Target, an HTH LytTR-type domain-containing protein from Listeria weihenstephanensis: MILLREEPQAKIPIYIHEQDTELRNNMVAYIENFIETEQLEMRVVLATGDPVDLLETVRKKNRPGICILDSTYKHFLELANAIKMDYPRGFIMYTASPLELEALRGKVTNYIMKYDYRKIASWLIECFQKSKKVKKYLAIADGSKFRYEALKDILYITAALEPRRLLLSSRNRHIEFYGRLKEIEPQLNDHFIKISRSVIVNQDYIKSVDASKGIINLTNGEQLNIPKSL

Starting binder, a nanobody: QVQLVESGGGLVQAGGSLRLSCAASGSIFGIIMRGWYRQAPGKQRELVAAINNGGNTDYADSVKGRFTISRDNAKNTVYLQMNSLKPGDTAVYYCNLFGVRRRELVDYWGQGTQVTVSS

Modelled complex:
């Protein structure tokens, strides 16, 4: 209930573990400038030489993010595996040095050399693009818990009669829950379009549109009314 | 100060089953993840299965649906049930415990147990 506002609108957190202080500072400076220049919805939350600091901070934030991990740290794989288990939708990249390259080959495939800022920047863009396409679930407040509805199964979402209540139609059922349309829009992908102030529809489920009557026919037989041309 | 004893390995025909056990002696305070890794001849060690304190599990793609990790907290033991074994599962299997103690990341490894799958 009370957490929806923070999660869908927050910038993607970036966590950096790098043991060498000069490399760490240079990497942060480059990444922060790149994020600002390219206007990516990302933010460096932590850059540290302490892997405990990294693990604790990722767990405190308790949400998917981007981890750049120093592969010269002896427990880097175990650290990455622990993070992946808690946050399977997050992104992990390993940074390597020439001395560690032989040992790293075969253990991981997604590594970048520590000084190769262009590849780090390219990878951040990939993460940004994938995060837009990886939106698969809508989080719905259910008392003190959350339920998750798959976006691919949702036909439409409308404002309910009561303030701050929404109606959701899915392939399986209808759900009424607490929220406002503008608060859930950031969780939706580009298959969803807002057809009025009170209705968002999944384009995948539009069967036909009767513009003269202001009606959208959905594939499940339901109809939505839209305002005539304004 | 944590010692891990693996057991349950051996020779088995393809299609058979084995259950690996890893008993921990000593305090497991601070451990947040338990897992099984394997290393085949000429290959790097790879994660097979892991379980965290919340009971969430993760599996390598090659073993999903065939292997099950579980734990018994009273015995400080983690298990790997391996069903429908294939010759490609032949490897030394290592138990691993990972966590945080005294502001340090720690991991503990067993000595390994051999699993050999023949046709």
């Amino acid at each position: 209930m009370i957490l929806l506002r923070e999660e869908p609108q927050a910038k993607i957190p970036i966590y950096i573990h790098e043991q060498d202080t000069e490399l760490r500072n240079n990497m942060v400076a480059y990444i922060e400038n790149f994020i600002e220049t390219e206007q990516l919805e990302m933010r460096v939350v932590l850059a540290t030489g302490d892997p405990v600091d990294l693990l604790e901070t990722v767990r405190k934030k308790n949400r998917p993010g981007i981890c750049i991990l120093d592969s010269t740290y002896k427990h880097f794989l175990e650290l990455a595996n622990a993070i992946k288990m808690d946050y399977p939708r997050g992104f992990i990249m390993y940074t390597a040095s020439p001395l560690e390259l032989e040992a790293l080959r075969g253990k991981v495939t997604n590594y970048i050399m520590k000084y190769d800022y262009r590849k780090i920047a390219s990878w951040l863009i990939e993460c940004f693009q994938k995060s837009k396409k990886v939106k698969k679930y809508l989080a719905i407040a259910d008392g003190s818990k959350f339920r998750y509805e798959a976006l691919k199964d949702i036909l439409y979402i409308t404002a309910a009669l009561e303030p701050r209540r929404l109606l959701l139609s899915s392939r399986n059922r209808h759900i009424e829950f607490y929220g406002r349309l503008k608060e859930i829009e950031p969780q939706l992908n580009d298959h969803f379009i807002k057809i009025s102030r009170s209705v968002i529809v999944n384009q995948d489920y539009i069967k036909s549109v009767d513009a003269s009557k202001g009606i959208i026919n959905l594939t499940n037989g339901e109809q939505l009314n839209i305002p005539k041309s304004l | 100060q944590v010692q891990l004893v693996e057991s349950g390995g051996g020779l088995v025909q393809a299609g058979g089953s084995l259950r690996l056990s890893c008993a921990a002696s000593g305090s497991i305070f601070g451990i947040i993840m338990r897992g099984w890794y394997r290393q085949a001849p000429g290959k790097q060690r790879e994660l097979v299965a892991a379980i965290n304190n919340g009971g969430n599990t993760d599996y390598a793609d090659s073993v999903k649906g065939r292997f099950t990790i579980s734990r018994d907290n009273a015995k400080n033991t983690v298990y790997l049930q391996m069903n429908s074994l294939k010759p490609g599962d032949t490897a030394v299997y290592y138990c691993n415990l990972f966590g945080v103690r005294r502001r340090e990341l720690v991991d503990y490894w067993g000595q390994g147990t051999q699993v050999t799958v023949s046709s």

The target site is mostly helical, mixing nonpolar residues (Val52, Leu55, Ala82, Met85) with polar and acidic ones (Glu56, His75, Glu78, Asn81, Asp86). Numbering is sequential along each chain, with no antibody scheme. Nothing here is measured; every structure and outcome is a prediction. Each variant is built on, and compared with, the best design so far, called the parent sequence.

## Variant 1

What does Asp107Asn do in CDR3? The starting binder cannot be placed reliably, so Asp107 has no known partners.

Result: Predicted binding is improved, and the mutation is kept. Asn107 rests against target His75 and Glu78, hydrogen-bonding to both. A neutral amide probably avoids repulsion from the glutamate.

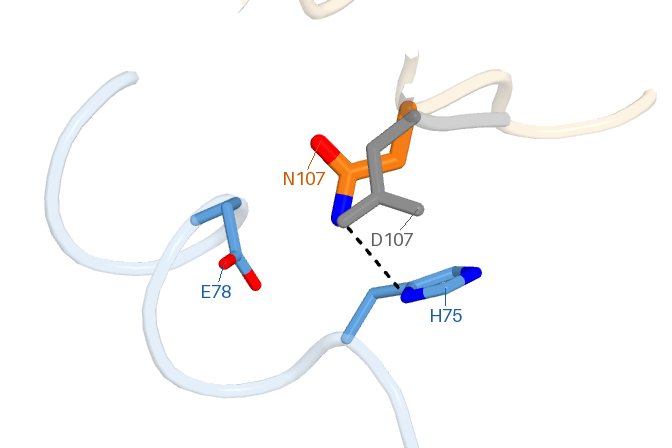
Asp107Asn beside target His75 and Glu78, with the old side chain gray, the new one orange and target residues blue. These views use one predicted model apiece and draw its polar contacts as dashes; the text goes by what most predictions agree on, which may be fewer bonds.

## Variant 2

In CDR2, Asn52 touches target Met85 and hydrogen-bonds to Asp86. How does Asn52Lys fare?

Result: It ranks far lower, with no reliable binding geometry. Lysine complements aspartate in charge, but may be too long to replace the amide.

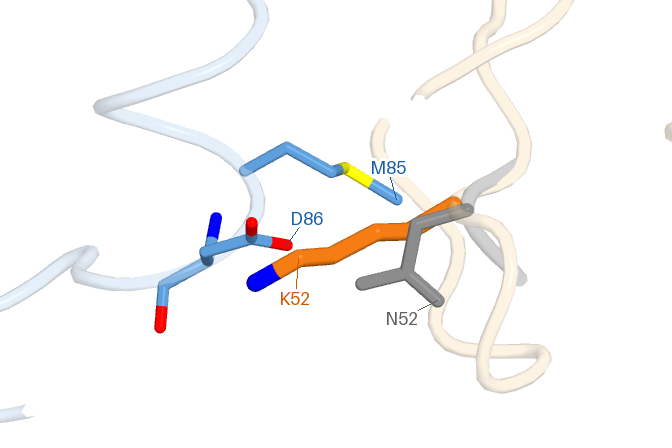
Asn52Lys overlaid on the parent pose, with target Met85 and Asp86.

## Variant 3

Phe98 in CDR3 lies against target Glu78, Leu79 and Ala82. What follows from Phe98Trp?

Result: Predicted binding is greatly reduced, and the binder's placement becomes uncertain. The larger ring may not fit against this helix.

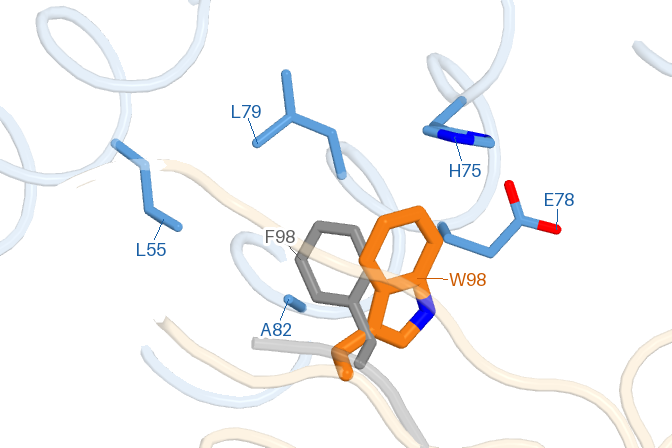
Phe98Trp overlaid on the parent pose, near target Glu78, Leu79 and Ala82.

## Variant 4

Ile32 in CDR1 contacts target Leu55. What is the effect of Ile32Leu?

Result: The variant ranks far lower and cannot be positioned with confidence. These side chains are isomers, which suggests that the location of the branch matters.

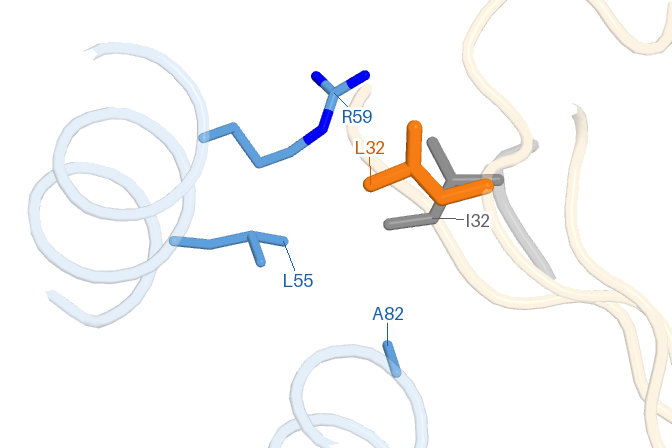
Ile32Leu with target Leu55, Arg59 and Ala82.

## Variant 5

In CDR3, Val100 grazes target Val52, Leu55 and Glu56, while Asn107 hydrogen-bonds to His75 and Glu78. What happens with Val100Pro + Asn107Thr?

Result: Predicted binding is sharply reduced, leaving no dependable complex. Proline may distort the loop, or threonine may lack the amide's reach; their effects cannot be separated.

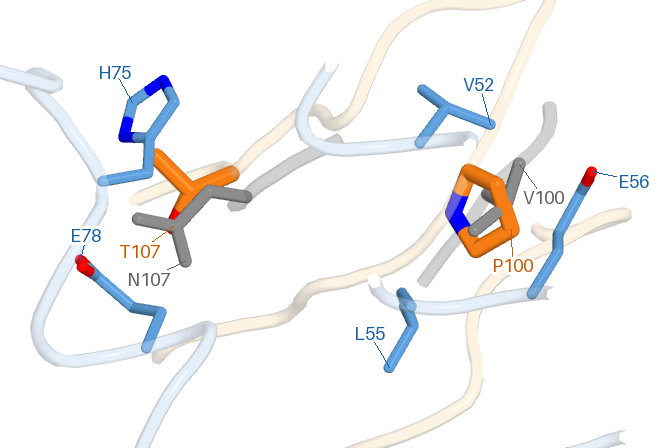
Val100Pro + Asn107Thr with target Val52, Leu55, Glu56, His75 and Glu78.

## Variant 6

How does Phe98His fare, changing the ring that meets target Glu78, Leu79 and Ala82?

Result: It ranks far below the parent sequence, with its placement unresolved. A smaller, more polar ring probably suits this partly nonpolar patch poorly.

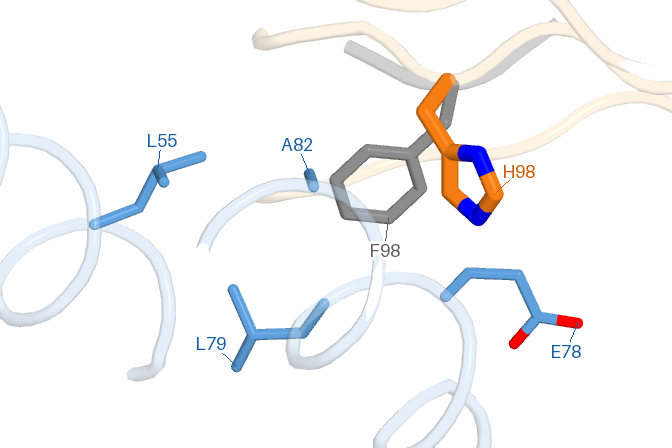
Phe98His overlaid on the parent pose, with target Leu55, Glu78, Leu79 and Ala82.

## Variant 7

What does Ile32Phe do at the CDR1 contact with target Leu55?

Result: Predicted binding is greatly reduced, and no trustworthy arrangement emerges. Together with the leucine variant, this suggests that hydrophobicity cannot substitute for isoleucine's shape.

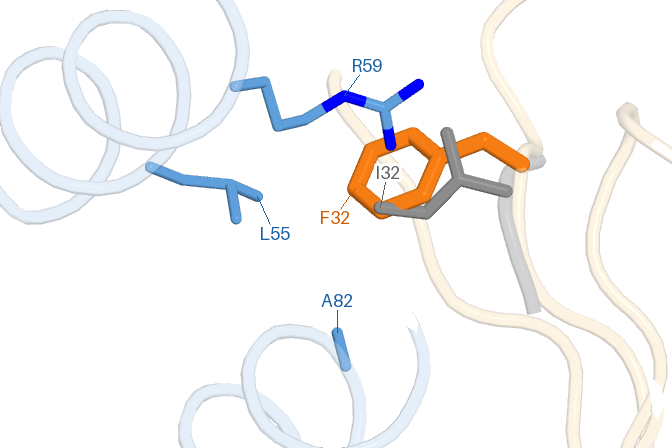
Ile32Phe with target Leu55, Arg59 and Ala82.

## Variant 8

Asn52Arg replaces the CDR2 amide that meets target Met85 and Asp86. How does it compare?

Result: This variant ranks far lower and lacks a reliable pose. As with lysine, a long, charged side chain seems hard to accommodate, even beside an acid.

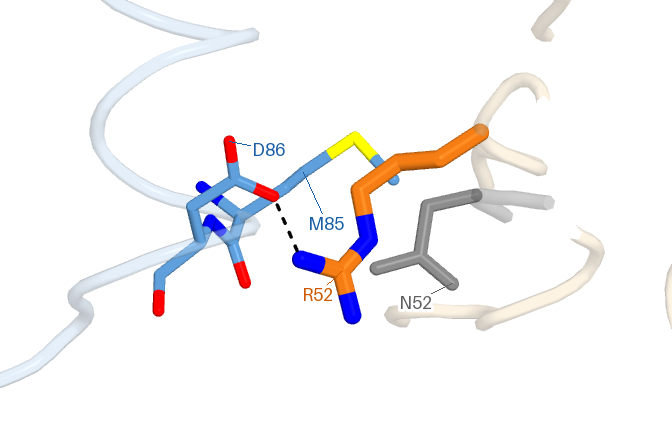
Asn52Arg with target Met85 and Asp86.

## Variant 9

Met33 in CDR1 contacts target Asn81 and Ala82, and Asp58 in CDR2 touches Met85. What follows from Met33Phe + Asp58Asn?

Result: Predicted binding is greatly improved, and both mutations are kept. Phe33 retains methionine's partners and adds target Met85, which Asn58 still touches. Binder Val100 now presses against Leu55, and binder Trp109 hydrogen-bonds to Glu78. The ring may cover the helix better, and losing a negative charge may suit the acidic site, but neither mutation is tested alone.

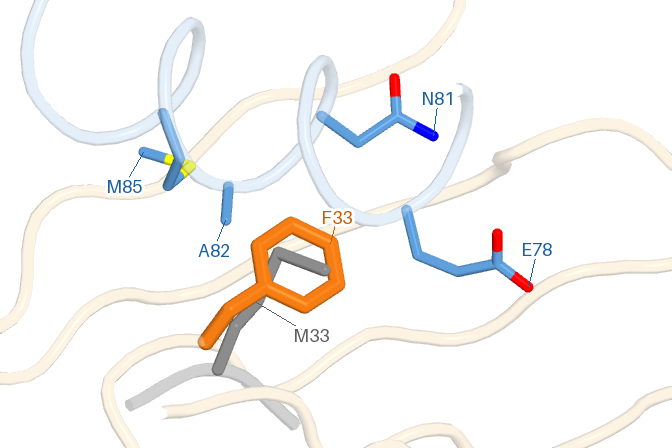
Met33Phe with target Glu78, Asn81, Ala82 and Met85.

## Variant 10

Ile51 in CDR2 only brushes target Met85, while Phe98 meets Glu78, Leu79 and Ala82. What does Ile51Lys + Phe98Leu do?

Result: The pair ranks far lower. Lys51 remains marginal, and Leu98 keeps only Glu78. New contacts form with target Val52, Tyr73 and Asp86, while binder Ile32, Tyr37 and Gln44 lose target Arg59, Asn81 and Gly106, respectively. Losing the ring is a plausible cause, though lysine could also disturb the nanobody's own packing.

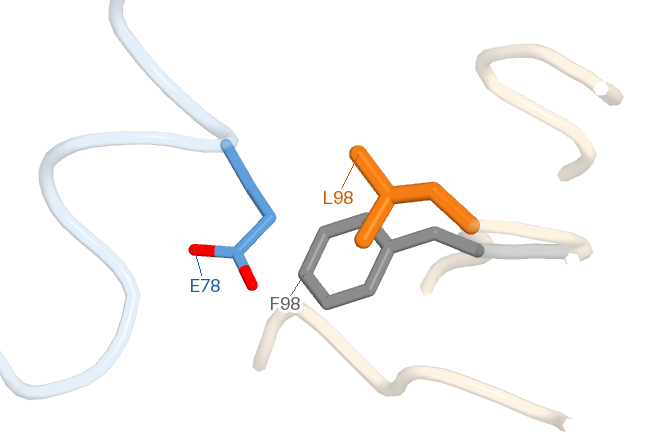
Phe98Leu beside target Glu78, with the parent binder overlaid on the new pose.

## Variant 11

Asn96, at the base of CDR3, scarcely reaches target Glu78. What happens with Asn96His?

Result: It ranks higher and becomes the parent sequence. His96 also makes little contact, so the benefit may be indirect: binder Phe33 gains Glu78, Phe98 gains His75, and Asn58 hydrogen-bonds to Asn81. The contacts with target Arg59, Asn81 and Gly106 lost in variant 10 disappear here too, so they appear dispensable.

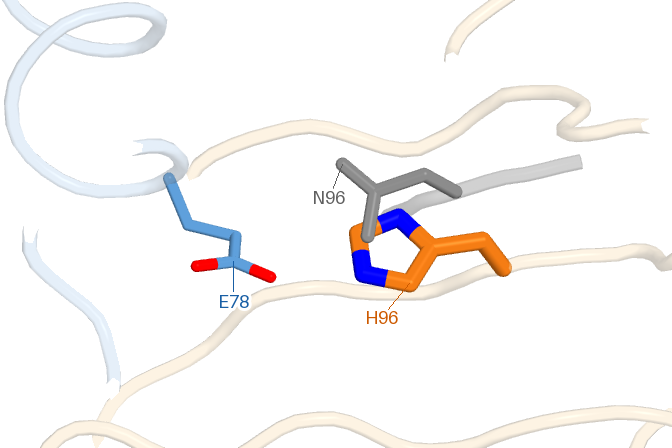
Asn96His with target Glu78.

## Variant 12

Phe33 covers target Glu78, Asn81, Ala82 and Met85, and Leu105 in CDR3 nestles against Pro51, Val52 and Tyr73. How does Phe33Leu + Leu105Arg fare?

Result: Predicted binding is greatly reduced. The binder moves to another surface, where Leu33 touches target Val209 and Arg105 hydrogen-bonds to the backbone of Lys213 and Ile226. Shrinking one hydrophobic contact and adding charge to another probably undermines the original site.

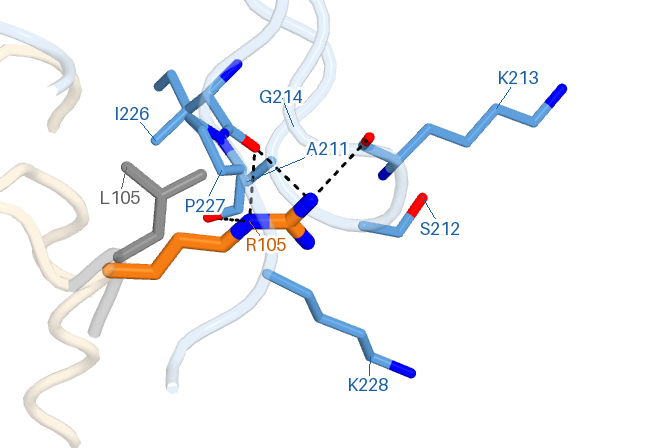
Leu105Arg near target Lys213, Gly214, Ile226 and Lys228, with the parent binder overlaid on the new pose.

## Variant 13

What does Asn52Tyr do where the binder's amide meets target Met85 and Asp86?

Result: The variant ranks far lower. Tyr52 touches Ala82 and Met85 but lacks the Asp86 hydrogen bond. Binder Ala50 also loses Met85, and Asn58 its bond to Asn81. Every replacement tried here is larger than asparagine, suggesting limited room.

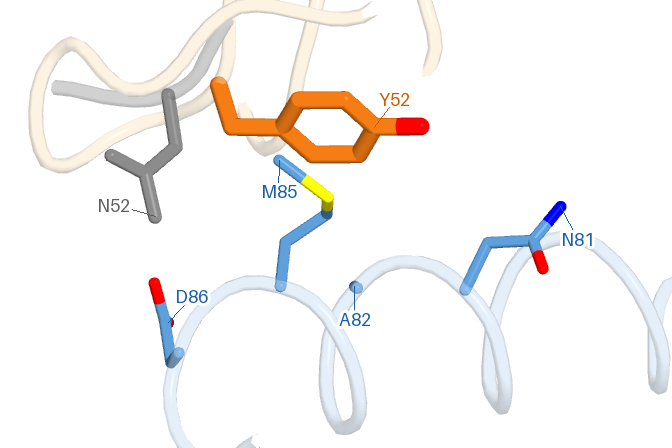
Asn52Tyr with target Asn81, Ala82, Met85 and Asp86.

## Variant 14

In CDR1, Ile32 meets target Leu55, and Phe33 spans Glu78, Asn81, Ala82 and Met85. What follows from Ile32Ala + Phe33Leu?

Result: Predicted binding is sharply reduced. Ala32 only skims the target, Leu33 keeps just Asn81 and Met85, and neighboring contacts rearrange. The smaller side chains probably leave gaps, though each one's share is unknown.

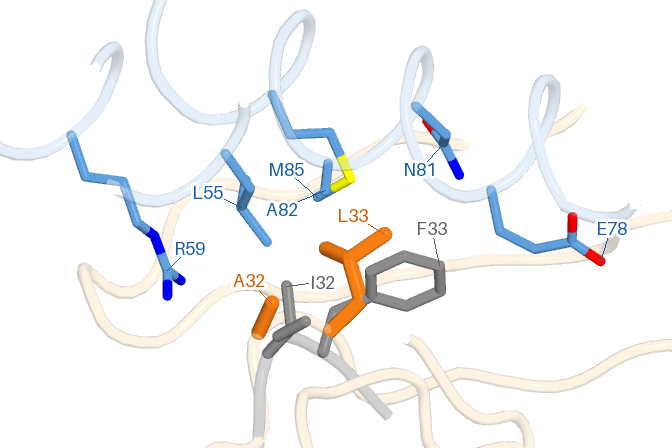
Ile32Ala + Phe33Leu with target Leu55, Glu78, Asn81, Ala82 and Met85.

## Variant 15

Asn107 in CDR3 hydrogen-bonds to target His75 and Glu78 and rests against the latter. How does Asn107Ser compare?

Result: Predicted binding is essentially unchanged, and the parent sequence keeps Asn107. Ser107 retains only the hydrogen bond to Glu78, suggesting that the His75 bond matters less.

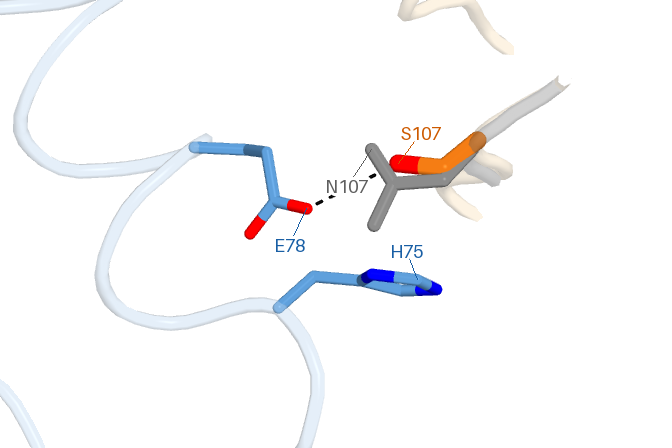
Asn107Ser beside target His75 and Glu78, with the parent binder overlaid on the new pose.

## What the predictions favor

The best design carries Met33Phe + Asp58Asn + Asn96His + Asp107Asn, ranks far higher than the start and has a confidently predicted interface.

Final sequence: QVQLVESGGGLVQAGGSLRLSCAASGSIFGIIFRGWYRQAPGKQRELVAAINNGGNTNYADSVKGRFTISRDNAKNTVYLQMNSLKPGDTAVYYCHLFGVRRRELVNYWGQGTQVTVSS

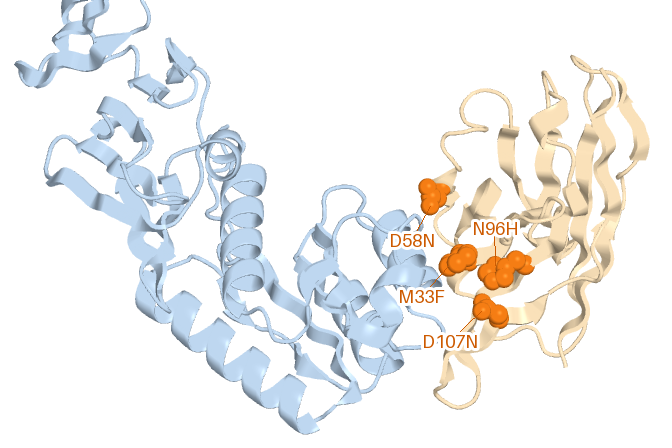
The final complex, with the target pale blue, the binder pale orange and mutated side chains as orange spheres.

The predictions favor closely fitted hydrophobic side chains on the binder: Ile32 against target Leu55, Phe33 across the helix from Glu78 to Met85, Phe98 against His75 and Glu78, and Leu105 against Pro51, Val52 and Tyr73. Binder Ala50 and Val100 add contacts with Met85 and Val52. Evidence for positions 33, 58, 100 and 105 comes only from paired mutations.

Around this core, they favor compact, neutral hydrogen-bonding groups: binder Asn52 for target Asp86, Asn58 for Asn81, and asparagine or serine at 107 for Glu78. Histidine is preferred to asparagine at binder position 96. Binder Asn56 bonds to the Met85 backbone, and Arg103 forms salt bridges with target Asp50 and Glu56, though neither position is varied.

On the binder, the predictions argue against aspartate at 107, long or bulky residues at 52, and even conservative replacements of Ile32 or Phe98.